# Minibinder swaps against an MPN domain-containing protein from Chloroflexota

Target sequence: MLTIPKTLFDKMTRHLEAGYPYEACGILIGEVDDPIRPHDRRVHDVILVANAWDEVNERESQHNRYLISPDEYVKADREASKRGLDIVGVFHSHPDHPSQPSEMDRSQAWPGISYVIVSVCDGKVTTVQSWLLRSERDAFEEEPLVIGLAT

Starting minibinder: MRRRRRSRGSRRARRREREALRAFVRSLFRFERNLQFLLRYIRQPDPPDFDFSEVVEYALRSFAELVENAARLIAAREERRRERRRDR

This is the structural model for those sequences.
Amino acid sequence: MLTIPKTLFDKMTRHLEAGYPYEACGILIGEVDDPIRPHDRRVHDVILVANAWDEVNERESQHNRYLISPDEYVKADREASKRGLDIVGVFHSHPDHPSQPSEMDRSQAWPGISYVIVSVCDGKVTTVQSWLLRSERDAFEEEPLVIGLAT
Amino acid sequence: MRRRRRSRGSRRARRREREALRAFVRSLFRFERNLQFLLRYIRQPDPPDFDFSEVVEYALRSFAELVENAARLIAAREERRRERRRDR
């Protein structure tokens, strides 16, 4: 289960809507309940990042591709470490497509963190789902997403 | 009726071992995540410009933390073994 405060949820979705019609992305930092057998993740902050895919490939491919730069990743991990937190997830948008993971999402995913996928249709958020990669790395499984009041 | 009495030292050693295990596992996943992220960029055909030295140094810091936590776990397990022998 992934828990995110309403204010941080809105921060995430506004960023993703602003990126339409391109994929936008970011990083979630927070805590896990038990690092040995993690079940629950609680988001403490949302790190907004630029989609670095256009720095690697043509801009047109950002309609269905995203990349988090190494500099943004290190910055987020440092921020988490300073606060006694961890990277607990990543998020990205699917412009005009469902909030279900693609094969590209699966092939690049890492087990043990939440993948929040947000469908943005005609510039507006329609669905939000959170996913965990199976230990076999063959499929995502949906996890409950809980949007709370302010923390 | 058999009694098994655990001392305060044995209970403290068990707690310390569990805490050390949690720290080790946390640092292990953090290090592995850092490596997988860096490898993803190295494999790009035209990787984005970034401060390579800073990223590598950061990965090395996470490895040093992992090594330190591994040493603490080994020490905690040895302490727990000593306390078990004392409780006999």

All structures and binding outcomes here are computed estimates, and none has been tested experimentally.

## Around the target's L67–P70 stretch

The first candidate carried Y41W and F50Y. Binder Y41, in helix 1, lay along target L67–P70 and hydrogen-bonded to the I68 backbone, while loop residue F50 touched target P70. The variant was predicted to bind about as well as the start, which remained the working design. W41 lost the hydrogen bond but reached target A52 and V56, and Y50 bonded to target D71, so gains and losses may have cancelled.

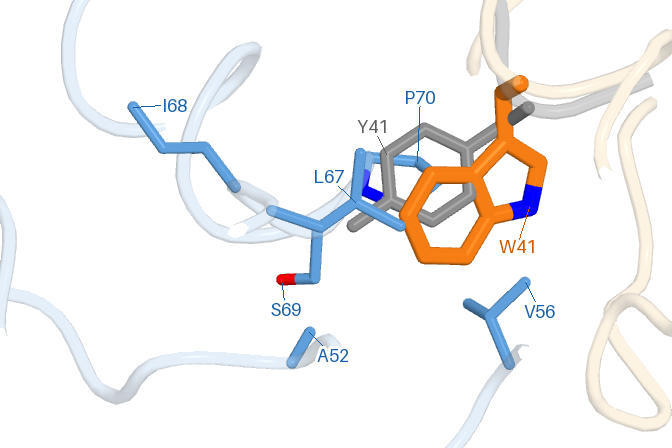
Y41W beside target A52, V56 and L67–P70, with the old side chain gray, the new one orange and target residues blue. Only one of the repeated predictions is pictured each time, with dashes for its possible hydrogen bonds; the text counts only contacts that most of the models share.

R22Y and Y41V changed that tyrosine and a helix 1 arginine that paired with target D34 and touched P35 and I36. With both introduced, binding was expected to stay about the same, and neither was kept. Y22 gave up the salt bridge and V41 reached only target P70, though binder P48 picked up target L67.

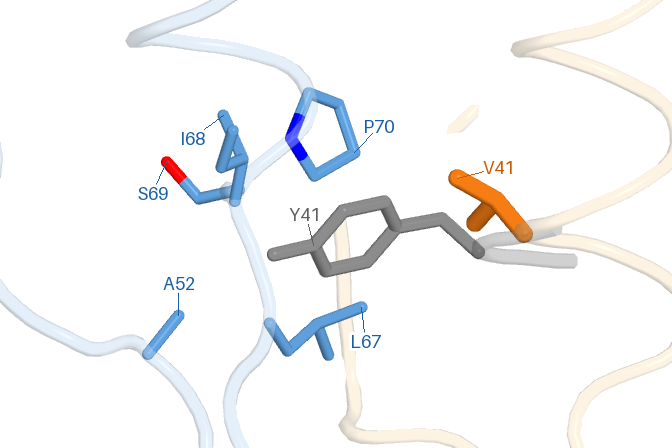
Y41V with target A52 and L67–P70.

N34Y accompanied Y41D. Binder N34, in helix 1, had hydrogen-bonded to target Y73 and D77. Per the model, the pair probably left recognition intact, and the working design stood. D41 merely grazed the target, but Y34 lay against target Y73, V74 and D77 and kept the D77 bond, perhaps compensating.

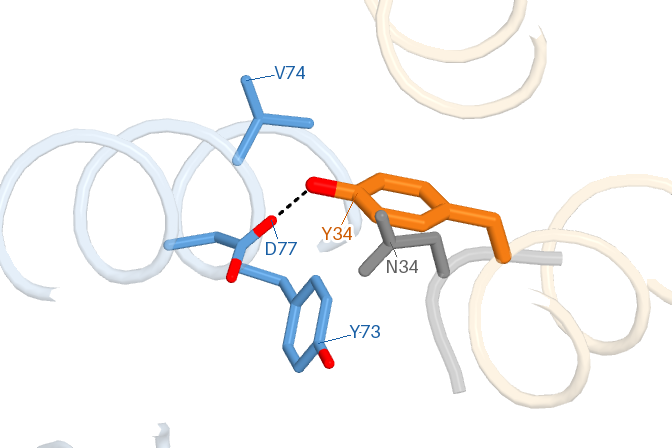
N34Y with target Y73, V74 and D77.

P45I and D51Y altered the binder's loop, where P45 had no stable contact and D51 brushed target D71. Against the working design, this candidate was predicted to be the weaker binder and was dropped. I45 reached target V56 and Y51 found no lasting partner. Farther away, binder L21 lost target I36 and R22 lost its salt bridge, suggesting a costly shift in pose.

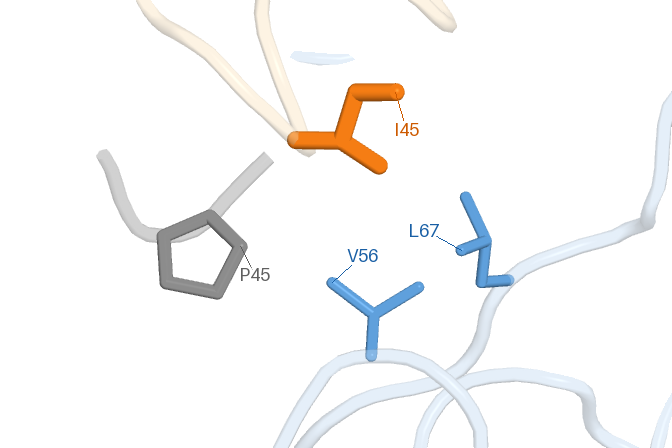
P45I near target V56 and L67, with the old binder laid onto the new pose.

F50R and Y58W replaced the ring touching target P70 and a helix 2 tyrosine that lay against target V74, D77 and R78, hydrogen-bonding to the latter two. Modelled binding stayed about the same, and the swaps were set aside. R50 made no consistent contact, while W58 added target Y73 and retained a bond to D77, possibly offsetting that loss.

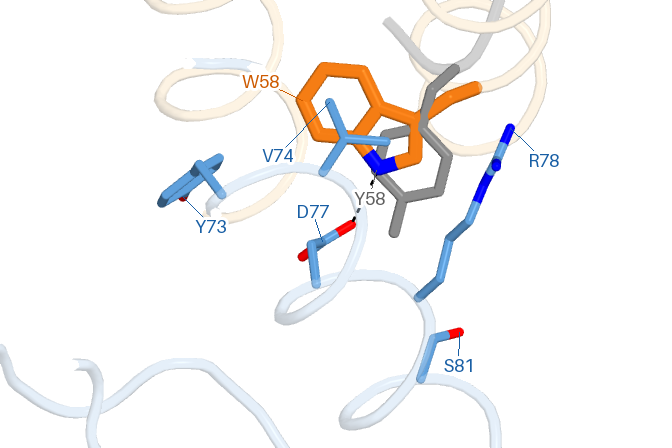
Y58W with target Y73, V74, D77, R78 and S81.

Y41I came with D46M, at a binder loop residue that skimmed target V56. The model suggested impaired recognition, so the pair was discarded. I41 touched only target P70, M46 had no settled partner, and binder F37 lost target I68. Valine and aspartate at 41 had been tolerated in other pairings, so losing the tyrosine was not a sufficient explanation.

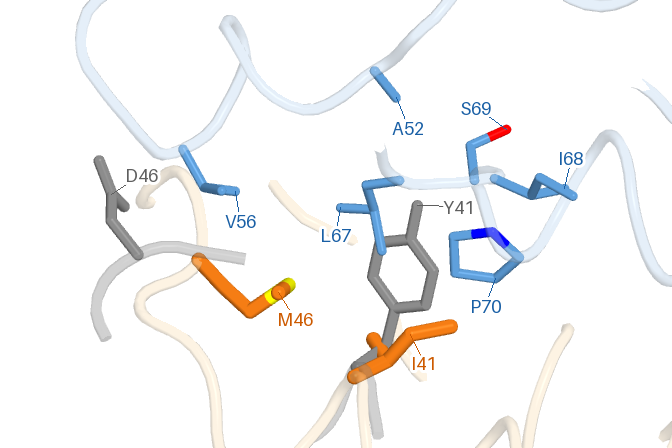
Y41I and D46M with target A52, V56 and L67–P70.

Y41R and P48A changed the tyrosine along target L67–P70 and a loop proline resting against target V56. This variant was predicted to bind more weakly than the working design and was not kept. R41 retained only target P70, and A48 fell out of contact. Thinning both neighboring contacts at once may have been the cost.

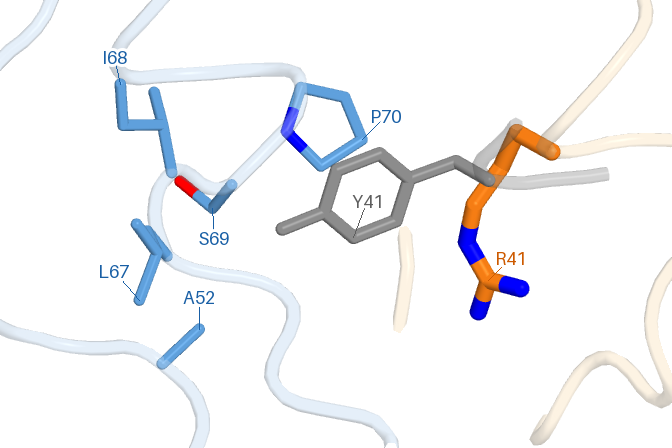
Y41R with target A52 and L67–P70.

## The target's Q108 loop and P35–I36 patch

R40Q and P45V replaced a helix 1 arginine that leaned on target Q108 and the loop proline with no regular partner. With these swaps, binding was predicted to improve, and the candidate became the working design. Q40 hydrogen-bonded to the backbone of target Q108 and A109, V45 brushed target L67, and binder Q44 gained bonds to target R65 and Q108. A neutral amide plausibly suited the exposed backbone, although neither swap was tried alone.

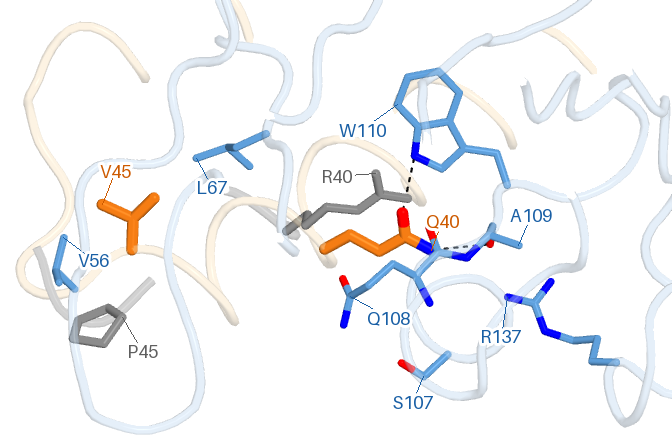
R40Q and P45V with target V56, L67, S107–W110 and R137.

Next came V25S and E54K. Binder V25, in helix 1, touched target I36, and E54, in helix 2, now sat near the like-charged target D71. Per the model, recognition probably suffered, and both were dropped. K54 formed a salt bridge with D71 and S25 still touched I36, but binder Q44 lost its bond to target R65. Placing a polar serine against a hydrophobic side chain may have outweighed the new charge pair.

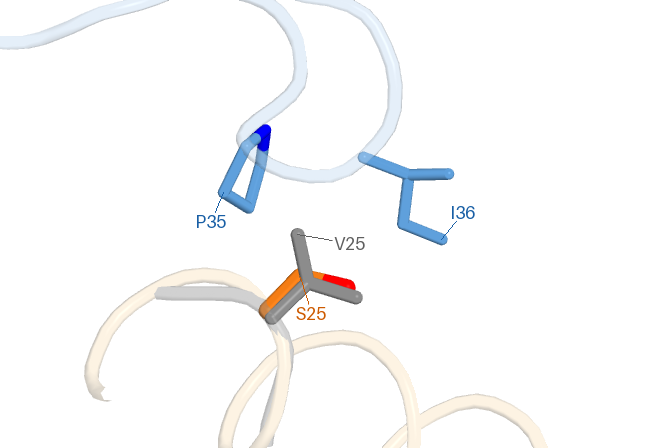
V25S with target P35 and I36.

## The target's Y73–R78 helix and its flanks

F37V and Y58L shrank two aromatics. Binder F37, in helix 1, spanned target I68–P70, Y73 and W110, while Y58 lay against target V74, D77 and R78. The variant was predicted to be the stronger binder and became the working design. V37 kept Y73 and W110, and L58 covered Y73, V74 and D77 without the tyrosine's hydrogen bonds. Binder R33 gained a bond to target Y73, and V25 and R26 reached target P35, so the smaller pair may have let the helices seat better.

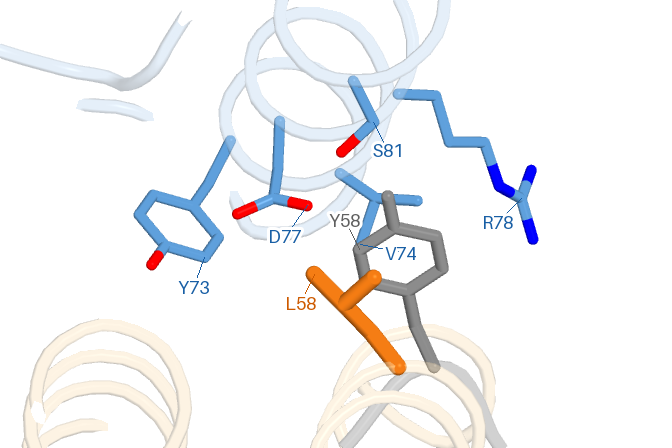
Y58L with target Y73, V74, D77, R78 and S81.

E19A and R22A trimmed helix 1. E19 had no persistent contact, whereas R22 bonded to the target D33 backbone, paired with D34 and touched P35. Binding was expected to remain about level, and the working design was unchanged. A19 stayed clear of the target and A22 touched P35 and I36. As with R22Y, the salt bridge appeared dispensable.

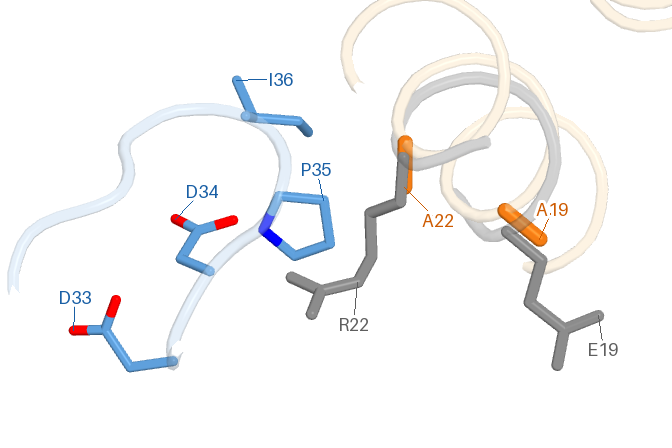
R22A and E19A with target D33–I36.

R33E was paired with L58I. Binder R33, in helix 1, bonded to target Y73, formed a salt bridge with D77 and touched P111, while L58 covered target Y73, V74 and D77. The model indicated severely impaired recognition, and the candidate was rejected. I58 kept the same neighbors, but E33 retained only P111. Reversing the charge near acidic D77 was the likelier cause, though isoleucine's lower helix propensity could have contributed.

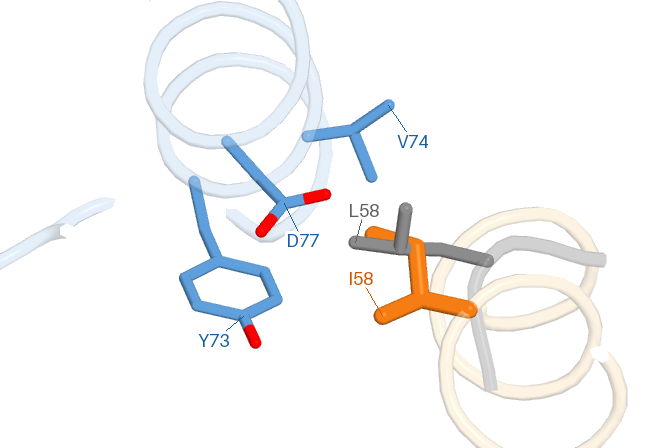
L58I with target Y73, V74 and D77.

F52L and L58F exchanged side chains in helix 2, where F52 touched target P70 and L58 sat against target Y73, V74 and D77. This variant was predicted to bind far more weakly than the working design and was dropped. It could not be placed reliably on the target, so contacts offered no explanation. Tyrosine and tryptophan had fitted at 58 in earlier designs, arguing against bulk alone.

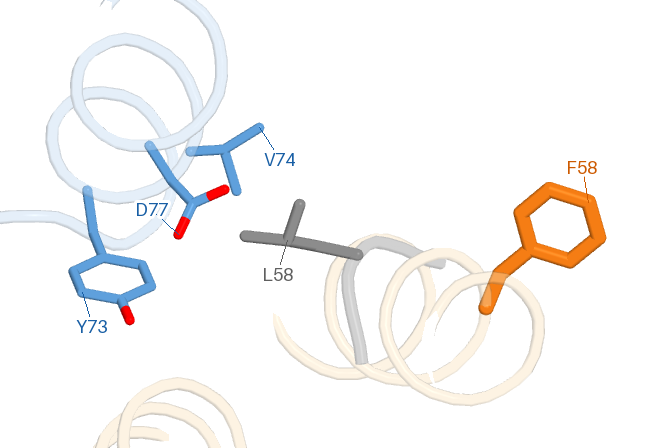
L58F near target Y73, V74 and D77, with the variant laid onto the earlier design's pose.

R30F came with F50Y. Binder R30, in helix 1, formed a salt bridge with target D77 and bonded to S81, and F50 touched target L67 and P70. With both swaps, predicted binding weakened sharply, and neither was kept. F30 lay against target D86, Y50 held only P70, and binder R26 lost contacts with target G84 and D86. F50Y had been tolerated in an earlier pairing, so suspicion fell on exchanging a cation for a hydrophobic ring among acidic residues.

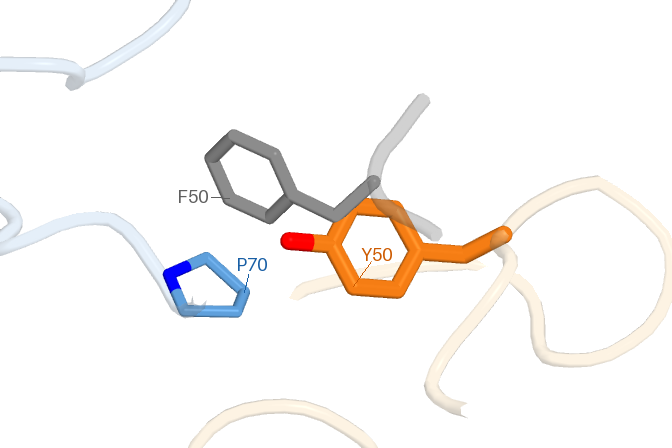
F50Y near target P70, with the old binder laid onto the new pose.

V25W and N34W enlarged helix 1 residues, with V25 touching target P35 and I36, and N34 bonding to target Y73. Per the model, the pair probably impaired recognition, and it was set aside. W25 kept only I36, while W34 spread over Y73, V74 and D77 without a hydrogen bond. Binder R22, R26 and R33 all changed contacts, suggesting that the added bulk displaced the helix.

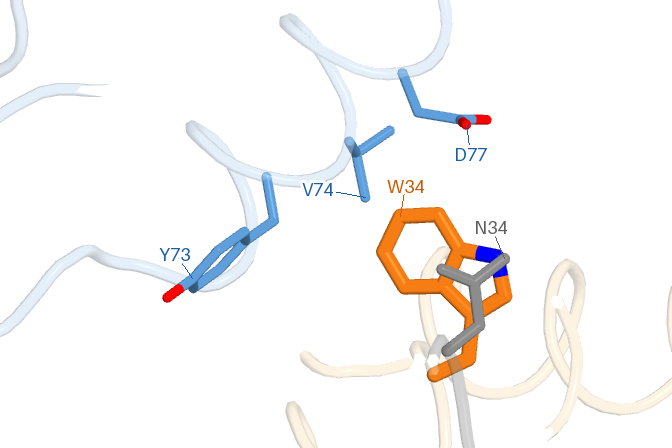
N34W with target Y73, V74 and D77.

F29L and V55S altered a helix 1 ring that grazed target P35 and a helix 2 valine touching target P70 and V74. The candidate was predicted to be a far weaker binder than the working design and was discarded. No dependable bound arrangement emerged. Serine may have undermined a hydrophobic contact, or losing F29 may have disturbed the binder's fold, but the contacts could not settle this.

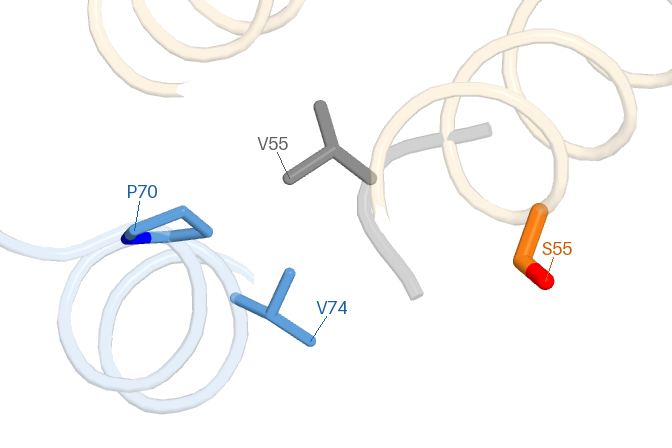
V55S near target P70 and V74, with the variant laid onto the earlier design's pose.

## The target's W110 loop and the interface rim

Q36F and V55L replaced a helix 1 glutamine touching target P111 and the valine against target P70 and V74. With these introduced, binding was expected to improve, and the candidate became the working design. F36 lay against target A109, W110, P111 and R137, while L55 contacted target Y73 and V74. Both plausibly buried more nonpolar surface, and their shares could not be separated.

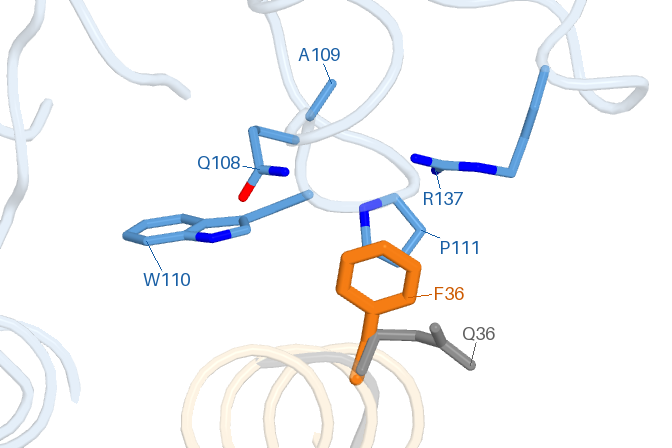
Q36F with target Q108–P111 and R137.

R43F and Q44D sat where helix 1 met the loop. Binder R43 had no lasting contact, and Q44 by now only skimmed target L67. Modelled recognition was essentially unchanged, so neither was carried forward. F43 found no partner, while D44 formed a salt bridge with target R65 and bonded to Y66. Such rim contacts may have gained little over contact with water.

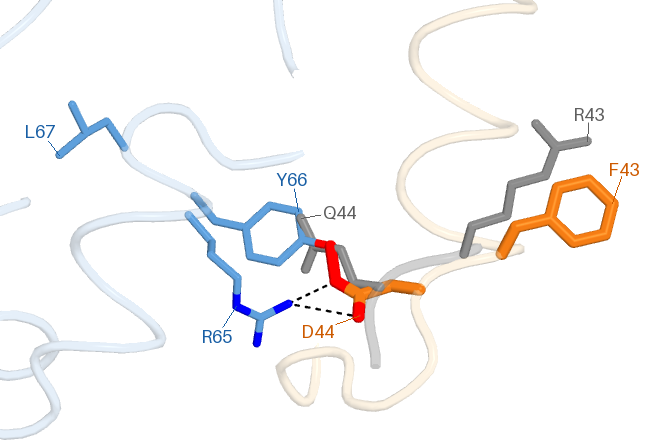
Q44D and R43F with target R65, Y66 and L67.

E54D and R61Y changed helix 2, where E54 touched target V74 and paired with R78, and R61 had no stable partner. The variant was predicted to bind about as well as the working design, which was retained. The shorter D54 kept V74 but lost the salt bridge and sat near acidic target D71, while Y61 made no steady contact. The R78 pairing therefore seemed to matter little.

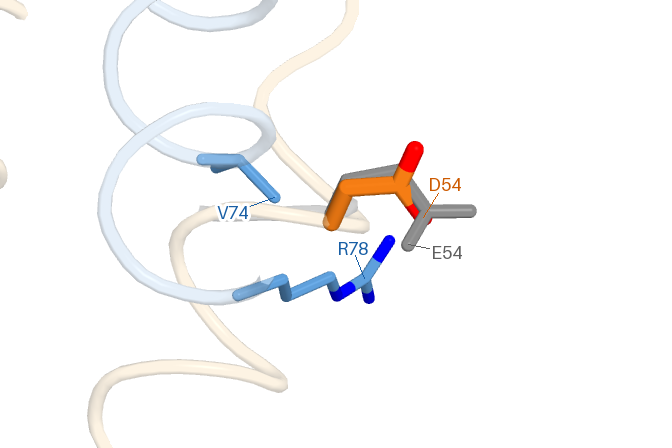
E54D with target V74 and R78.

## What the target wants

The best design carried Q36F, F37V, R40Q, P45V, V55L and Y58L. It had a confidently modelled interface and was predicted to bind far better than the start.

Final minibinder: MRRRRRSRGSRRARRREREALRAFVRSLFRFERNLFVLLQYIRQVDPPDFDFSELVELALRSFAELVENAARLIAAREERRRERRRDR

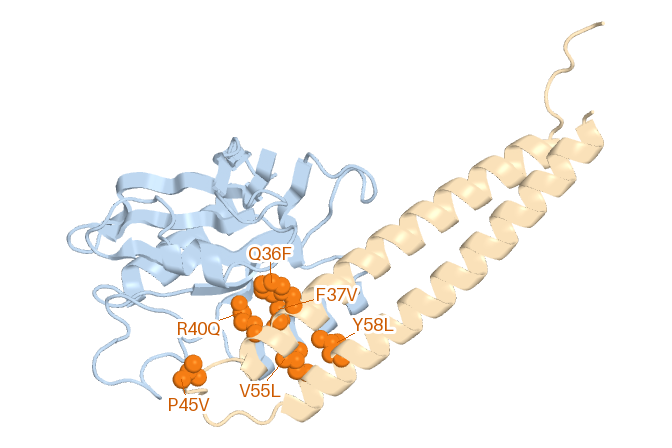
The final complex, with the target pale blue, the binder pale orange and side chains that differ from the start as orange spheres.

The predictions favor a hydrophobic center of moderate bulk, with binder V37 against target Y73 and W110, and leucines at 55 and 58 against Y73 and V74. At the target's Q108–P111 loop, they favor an aromatic ring at binder 36 and a hydrogen-bonding amide at 40. On the acidic side, they favor keeping binder R30 and R33 beside target D77. The best design also retained R26 at target D86, a compact V25 on target P35 and I36, and Y41, P48, F50 and F52 along target L67–P70.

The predictions disfavor removing the positive charge at binder 30 or 33, placing serine at 25 or 55, putting tryptophans at 25 and 34 together, and combining F52L with L58F. Making or breaking peripheral salt bridges at binder 22, 44 or 54 brought no predicted gain. Because every swap came with a partner, these preferences for individual positions remain inferences.